# Side-chain swaps in a minibinder against a DUF2190 family protein

The target was a DUF2190 family protein from a Kiritimatiellia bacterium.

Target sequence: MDARYVQRGDAIDHTPMADVAAGDIVVLANKVVGVAKLDIKTGELGALALTGVYEVAKATGFAVAAGMEVGWNPTTKQAVAAGTSGSVKLGHAVALAAAGDTLVYVRLCQGLN

Starting minibinder: NNSNSDLSPAYRRMLNRMLEQIFRHIEEEVAAKERKAGRKFSEDEKYRVRMKTAEDFKPGLSERQWRELMRRFRRRYGR

A model of the two together, with the target as the first chain:
Amino acid sequence: MDARYVQRGDAIDHTPMADVAAGDIVVLANKVVGVAKLDIKTGELGALALTGVYEVAKATGFAVAAGMEVGWNPTTKQAVAAGTSGSVKLGHAVALAAAGDTLVYVRLCQGLN
Amino acid sequence: NNSNSDLSPAYRRMLNRMLEQIFRHIEEEVAAKERKAGRKFSEDEKYRVRMKTAEDFKPGLSERQWRELMRRFRRRYGR
């Protein structure tokens, strides 16, 4: 037996090293991206959602069509064009966002970067 | 073997849907800029707006996807 079912994996356990607010996007060391749905205090066990569609702040200056990959810049806390320096994979846009839009709707997708 | 995975029927359907969405947006952007300006644009002005609008998508496209968008852009708009 090479694998045993444990859980569906829509969320994972997370114990943060700094306070996390509800709605925060958290980047784990291996570039896995999750969303905290509740506040998590430093040192306390909480959860990060690894799936779902989220309304995310978007940098201006680039556009995406539905299905295009979207990056996350954890320094500026904005969705950016995929492959932007300092960014990680966030997921894929579920609707078009124009270059001037400041929001994008993204389905979380764990990347292989 | 996976030598032609980018040309699969599923990939082609996804690519077509994505590019048609982009072209719909390009025409919407021309119309929106004309409404804001209160006048119709010349063909040269439309082309510049269309190209700029297409270029907004370039950072998120692969080289192959960008080449295909541009190939269809030139066929559609005559440049």

All structures and outcomes described here were computed predictions, not experimental measurements.

## 1. F57W

In helix 2 of the binder, F57 lay against target residues A63, V64, A65, M68 and L96. The predicted effect of swapping it for tryptophan was to reduce binding greatly relative to the starting design. The variant could not be placed on the target with confidence. Tryptophan is also aromatic, but its larger double ring probably did not fit the space that phenylalanine occupied.

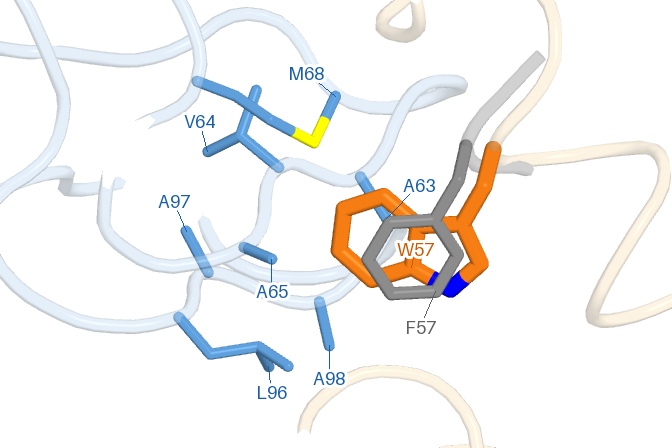
F57W laid onto the earlier pose near target A63, V64, A65, M68 and L96, with the old side chain gray, the new one orange and target residues blue. The close-ups each come from a single predicted structure, whose polar contacts are dashed; the text goes by what most predictions agree on, which may be fewer bonds.

## 2. D56M

Binder D56, also in helix 2, touched target A99 and formed a backbone-to-backbone hydrogen bond with target A63. Predicted affinity for D56M was compromised. Methionine kept both interactions and added contact with target G61, so lost contacts did not explain the result. The position may have favored an acidic side chain over a hydrophobic one.

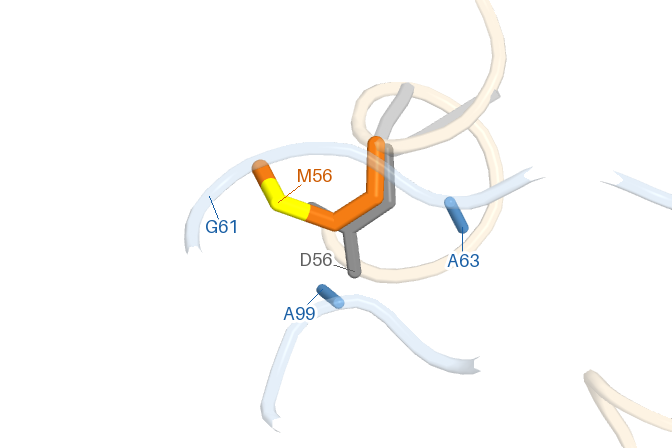
D56M with target G61, A63 and A99.

## 3. Q21Y

From binder helix 1, Q21 rested on target A65, A66 and L96 and hydrogen-bonded to the backbone of A66. With tyrosine there, the modelled interaction lost much of its strength against the starting design. No reliable pose emerged. A bulky, rigid ring probably could not approach the target backbone as glutamine's slender amide did.

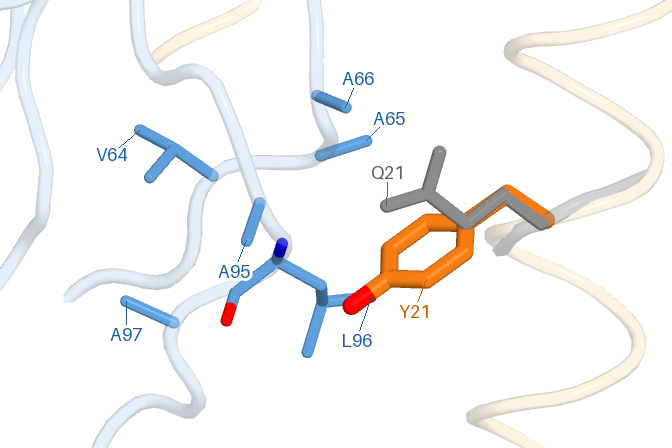
Q21Y laid onto the earlier pose near target A65, A66 and L96.

## 4. D56I

Isoleucine replaced binder D56, which met target A99 and the backbone of A63. The swap was predicted to reduce binding sharply, and the starting design remained the current lead. The variant had no dependable pose. Besides removing the charge, isoleucine branches at its β-carbon, which may have disturbed the backbone geometry needed for the bond to A63.

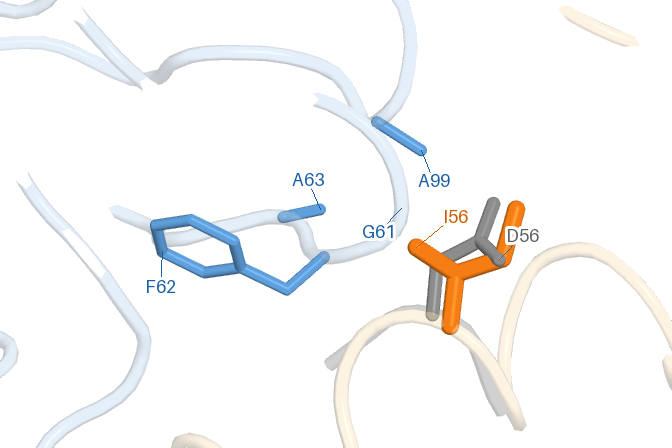
D56I laid onto the earlier pose near target G61, F62, A63 and A99.

## 5. H25N

Binder H25, in helix 1, leaned on target L96 and was swapped for asparagine. Computed affinity was severely compromised, and the variant's position on the target was uncertain. Asparagine can mimic some of histidine's hydrogen bonding, but it lacks the flat ring that probably supplied a packing surface for the leucine.

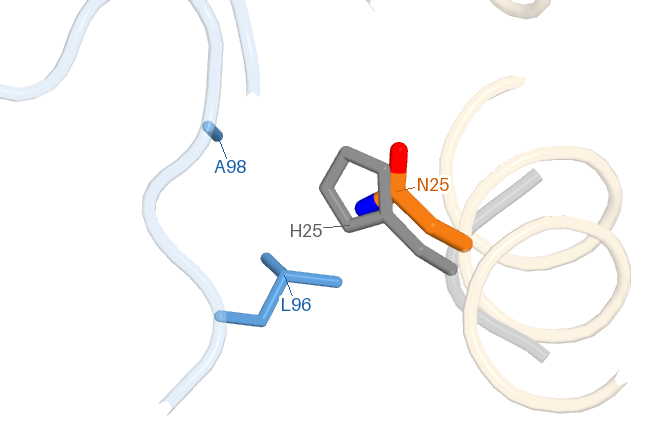
H25N with target L96 and A98.

## 6. L61M

L61, in a binder loop, packed against target M68. The interaction made by the L61M variant gained predicted strength over the current lead, and the swap was carried forward.

The new methionine only grazed M68, and binder F57 lost its own contact with that residue. The contacts therefore offered no clear explanation for the gain, although a flexible, unbranched chain may have suited the loop better.

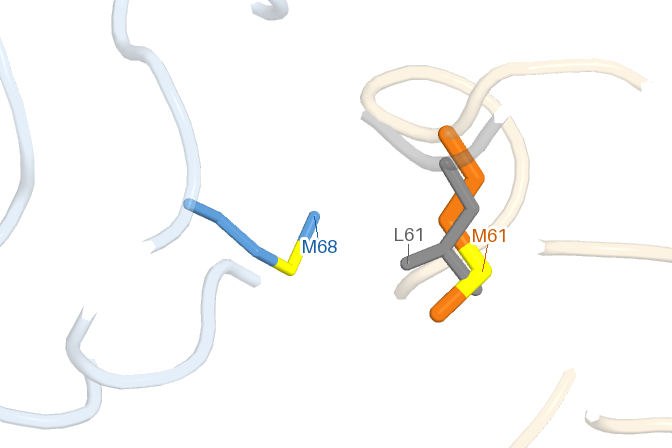
L61M with target M68.

## 7. F57W

Tryptophan was tried again at binder position 57, now alongside M61, where F57 contacted target A63, V64, A65 and L96. Its predicted effect was to reduce binding greatly relative to the current lead. Again no trustworthy pose was found, suggesting that the loop swap had not made room for a larger ring.

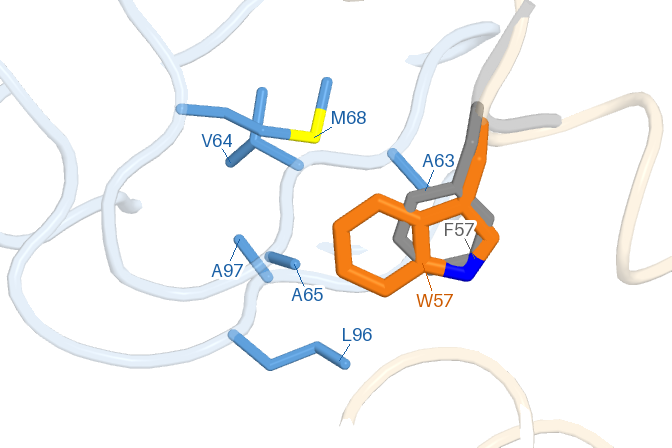
F57W laid onto the earlier pose near target A63, V64, A65, M68 and L96.

## 8. F57A

This swap cut binder F57 back to a methyl group, removing the ring that lay on target A63, V64, A65 and L96. Expected affinity for F57A was heavily compromised. The variant could not be positioned reliably. Alanine presumably left the nonpolar patch uncovered, so too little bulk appeared to be no remedy for too much.

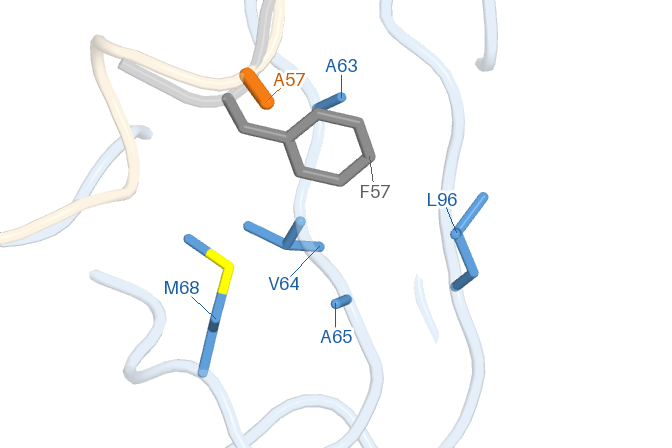
F57A laid onto the earlier pose near target A63, V64, A65, M68 and L96.

## 9. M14F

Binder M14, in helix 1, had no persistent contact with the target. With phenylalanine in its place, the modelled interaction gained strength, and the variant carrying L61M and M14F became the current lead.

F14 settled against G67 in a target strand. Because glycine has no side chain, it can leave a flat stretch of backbone accessible. The ring probably covered this surface and so extended the interface.

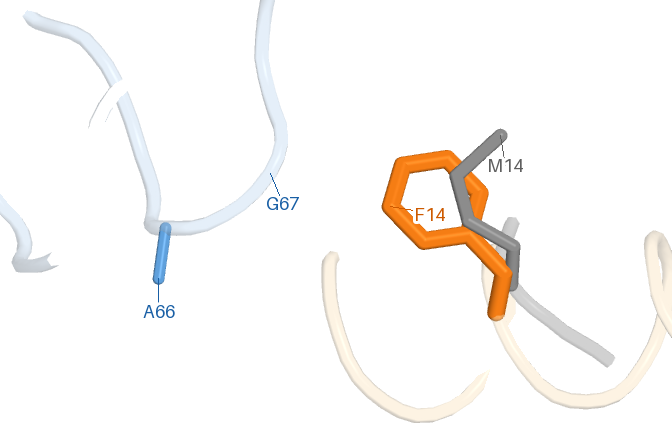
M14F with target A66 and G67.

## 10. M18V

One turn along helix 1, binder M18 touched target M68. Swapping it for valine was predicted to improve binding, and M18V joined L61M and M14F in the current lead.

V18 still met M68, while binder Q21 lost its packing against target L96 and binder I22 eased away from target A65. The contacts alone did not account for the gain. One possibility was that compact valine gave up less freedom of motion on binding than methionine did.

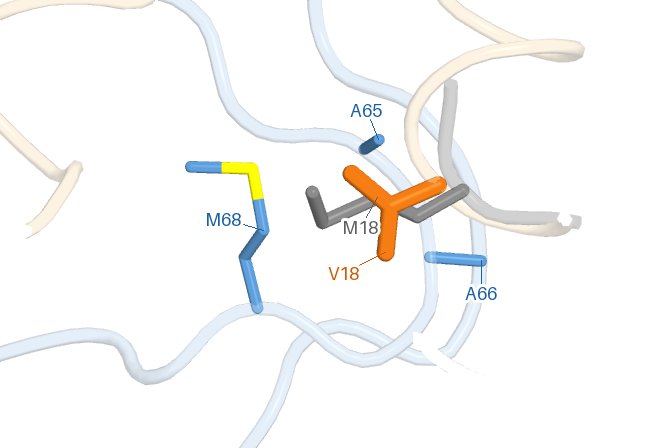
M18V with target A65, A66 and M68.

## 11. P9S

Binder P9, early in helix 1, made no lasting contact with the target. Predicted affinity for P9S was essentially unaltered, and the swap was not kept. Serine did not engage the target either. Both residues are common near the start of a helix, which may explain the tolerance at this site outside the interface.

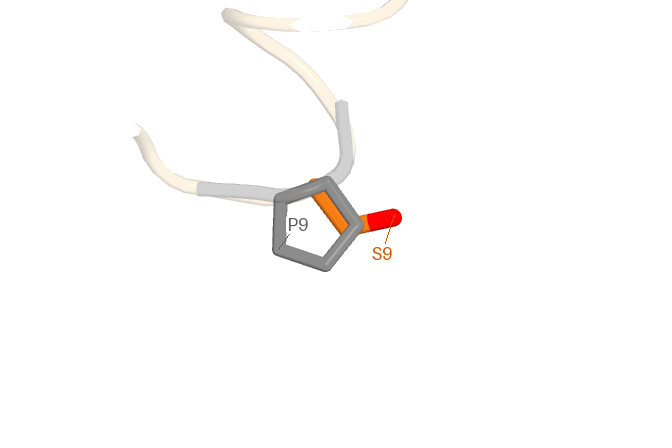
P9S, with no target residue close enough to be drawn.

## 12. P59L

In the current lead, P59 of binder helix 2 sat against target F62. The P59L variant lost a great deal of predicted binding strength. Leucine merely brushed target G61, F62, A81 and A82. Proline restrains the backbone and often stacks well on aromatic rings, so the swap probably traded a snug fit for scattered, loose contacts.

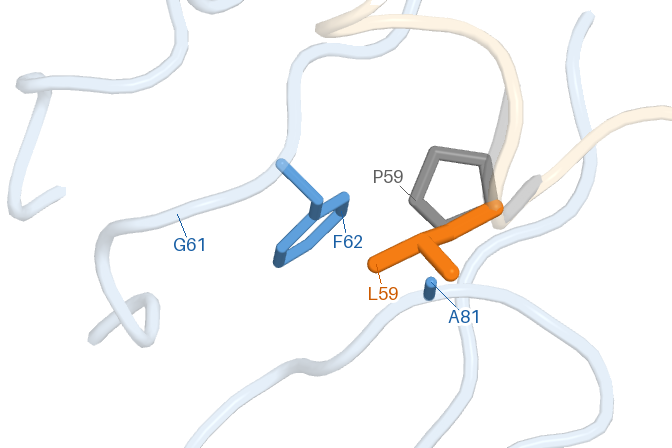
P59L with target G61, F62 and A81.

## 13. F57V

Valine replaced binder F57, which still covered target A63, V64, A65 and L96. The computed effect was to reduce binding steeply relative to the current lead. No convincing pose resulted. Valine preserved the hydrophobic character of the position but was probably too short to span the patch.

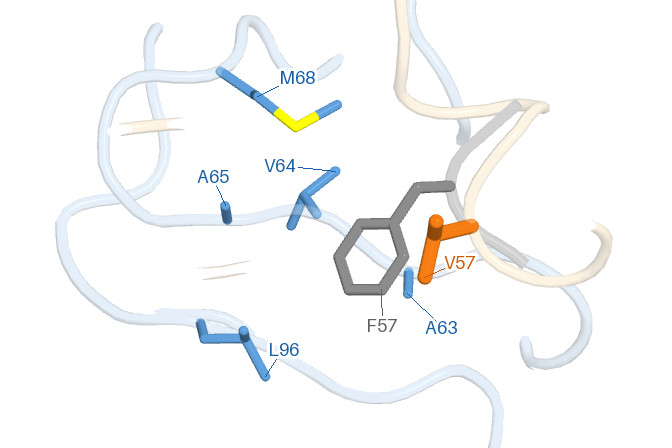
F57V laid onto the earlier pose near target A63, V64, A65, M68 and L96.

## 14. F57I

Isoleucine, one carbon larger than valine, next replaced the binder's F57 ring over target A63, V64, A65 and L96. Predicted affinity was severely compromised, and the bound arrangement was uncertain. Taken with the tryptophan, alanine and valine variants, this suggested that the site depended on both the size and the flat shape of phenylalanine.

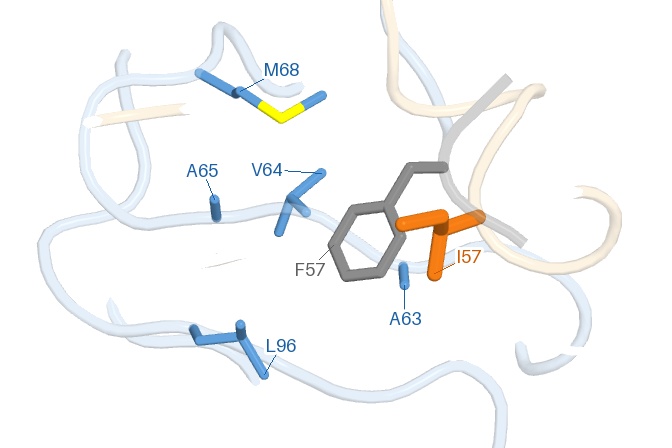
F57I laid onto the earlier pose near target A63, V64, A65, M68 and L96.

## 15. D56E

This swap added a methylene group to binder D56, which touched target A99 and bonded through its backbone to target A63. The modelled interaction kept about the strength of the current lead, and D56 was retained.

E56 preserved both interactions. Since methionine had also preserved them yet fared worse, the acidic or polar character shared by aspartate and glutamate probably mattered more than exact length.

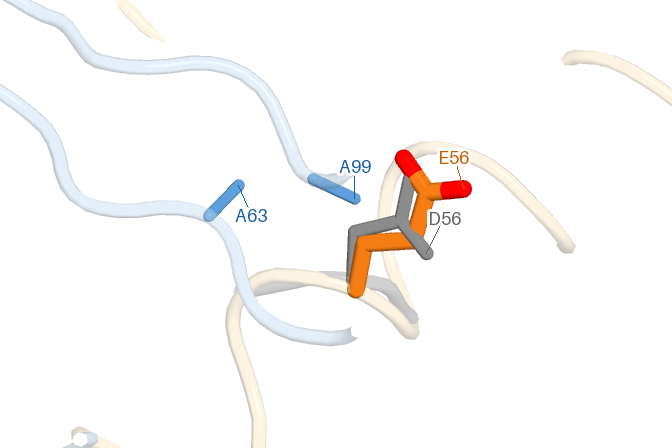
D56E with target A63 and A99.

## 16. Q21H

Binder Q21 now lay against target A65 and A66 and still hydrogen-bonded to the A66 backbone. Swapping it for histidine was predicted to reduce binding greatly.

H21 only skimmed A66, and the hydrogen bond was gone. Binder I22 regained its packing on target A65, but this did not compensate. As with tyrosine, a ring probably could not reproduce the reach and angle of the glutamine amide.

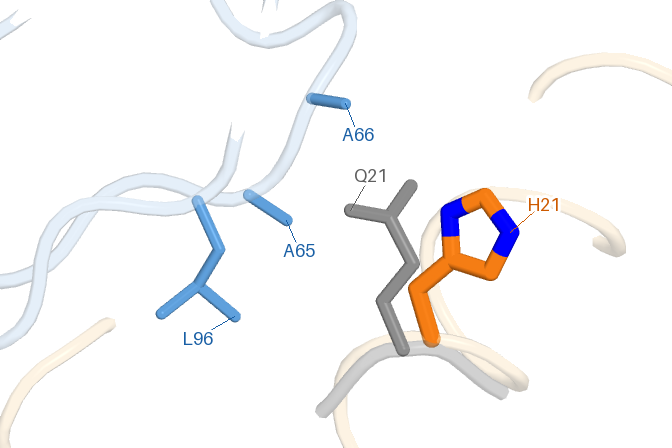
Q21H with target A65, A66 and L96.

## 17. H25K

Lysine replaced binder H25, whose partner was target L96. Expected affinity for H25K was heavily compromised, and no pose could be assigned with confidence. A flexible, charged chain was probably a poor substitute beside leucine. Like asparagine, it lacked histidine's compact ring.

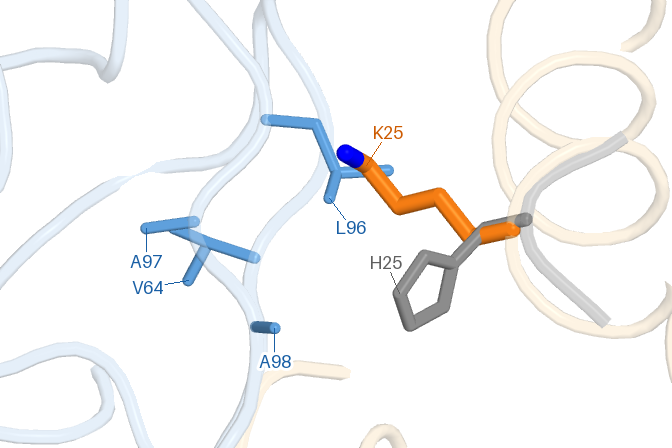
H25K laid onto the earlier pose near target V64, L96, A97 and A98.

## 18. I22A

Binder I22, in helix 1, made only glancing contact with target A65. The I22A variant lost much of its predicted binding strength against the current lead.

A22 had no sustained contact with the target, but losing so light a touch hardly explained so large an effect. Isoleucine may instead have supported the packing of the binder's own helices or held neighboring interface residues in place.

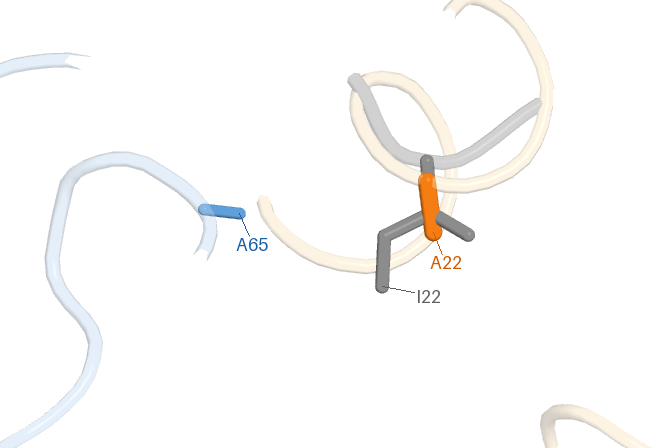
I22A with target A65.

## The final design

The best design carried L61M, M14F and M18V. It was predicted to bind far better than the starting design, and its interface was modelled with confidence.

Final sequence: NNSNSDLSPAYRRFLNRVLEQIFRHIEEEVAAKERKAGRKFSEDEKYRVRMKTAEDFKPGMSERQWRELMRRFRRRYGR

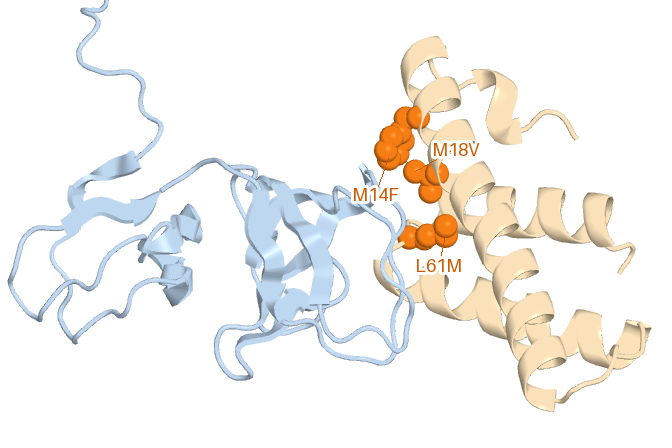
The whole final complex, with the target pale blue, the binder pale orange and the side chains that differ from the start as orange spheres.

## What the predictions favored

The predictions favored a binder closely fitted to a largely nonpolar surface, formed by target loop residues F62 to A66, L96 and A99 and strand residues G67 and M68, with hydrogen bonds directed at the target's backbone.

On binder helix 1, they favored an aromatic ring at position 14 over target G67, a compact valine at 18 against M68, glutamine at 21 to bond with the A66 backbone, and histidine at 25 against L96. Isoleucine at 22 was worth keeping despite its light contact.

On binder helix 2, they favored phenylalanine at 57 across target A63, V64, A65 and L96, and proline at 59 against F62. Either acidic residue served at binder position 56, beside target A99 and the A63 backbone. In the binder's following loop, methionine was preferred to leucine at 61, for reasons that remained unclear.

The binder swaps to avoid, according to these predictions, were larger or nonaromatic residues at 57, rings at 21, hydrophobic residues at 56, loss of the ring at 25 or 59, and truncation at 22. Added contact was not a dependable guide on its own: the predicted gains came from adjusting positions around target G67 and M68 while leaving binder Q21, H25, F57 and P59 in place.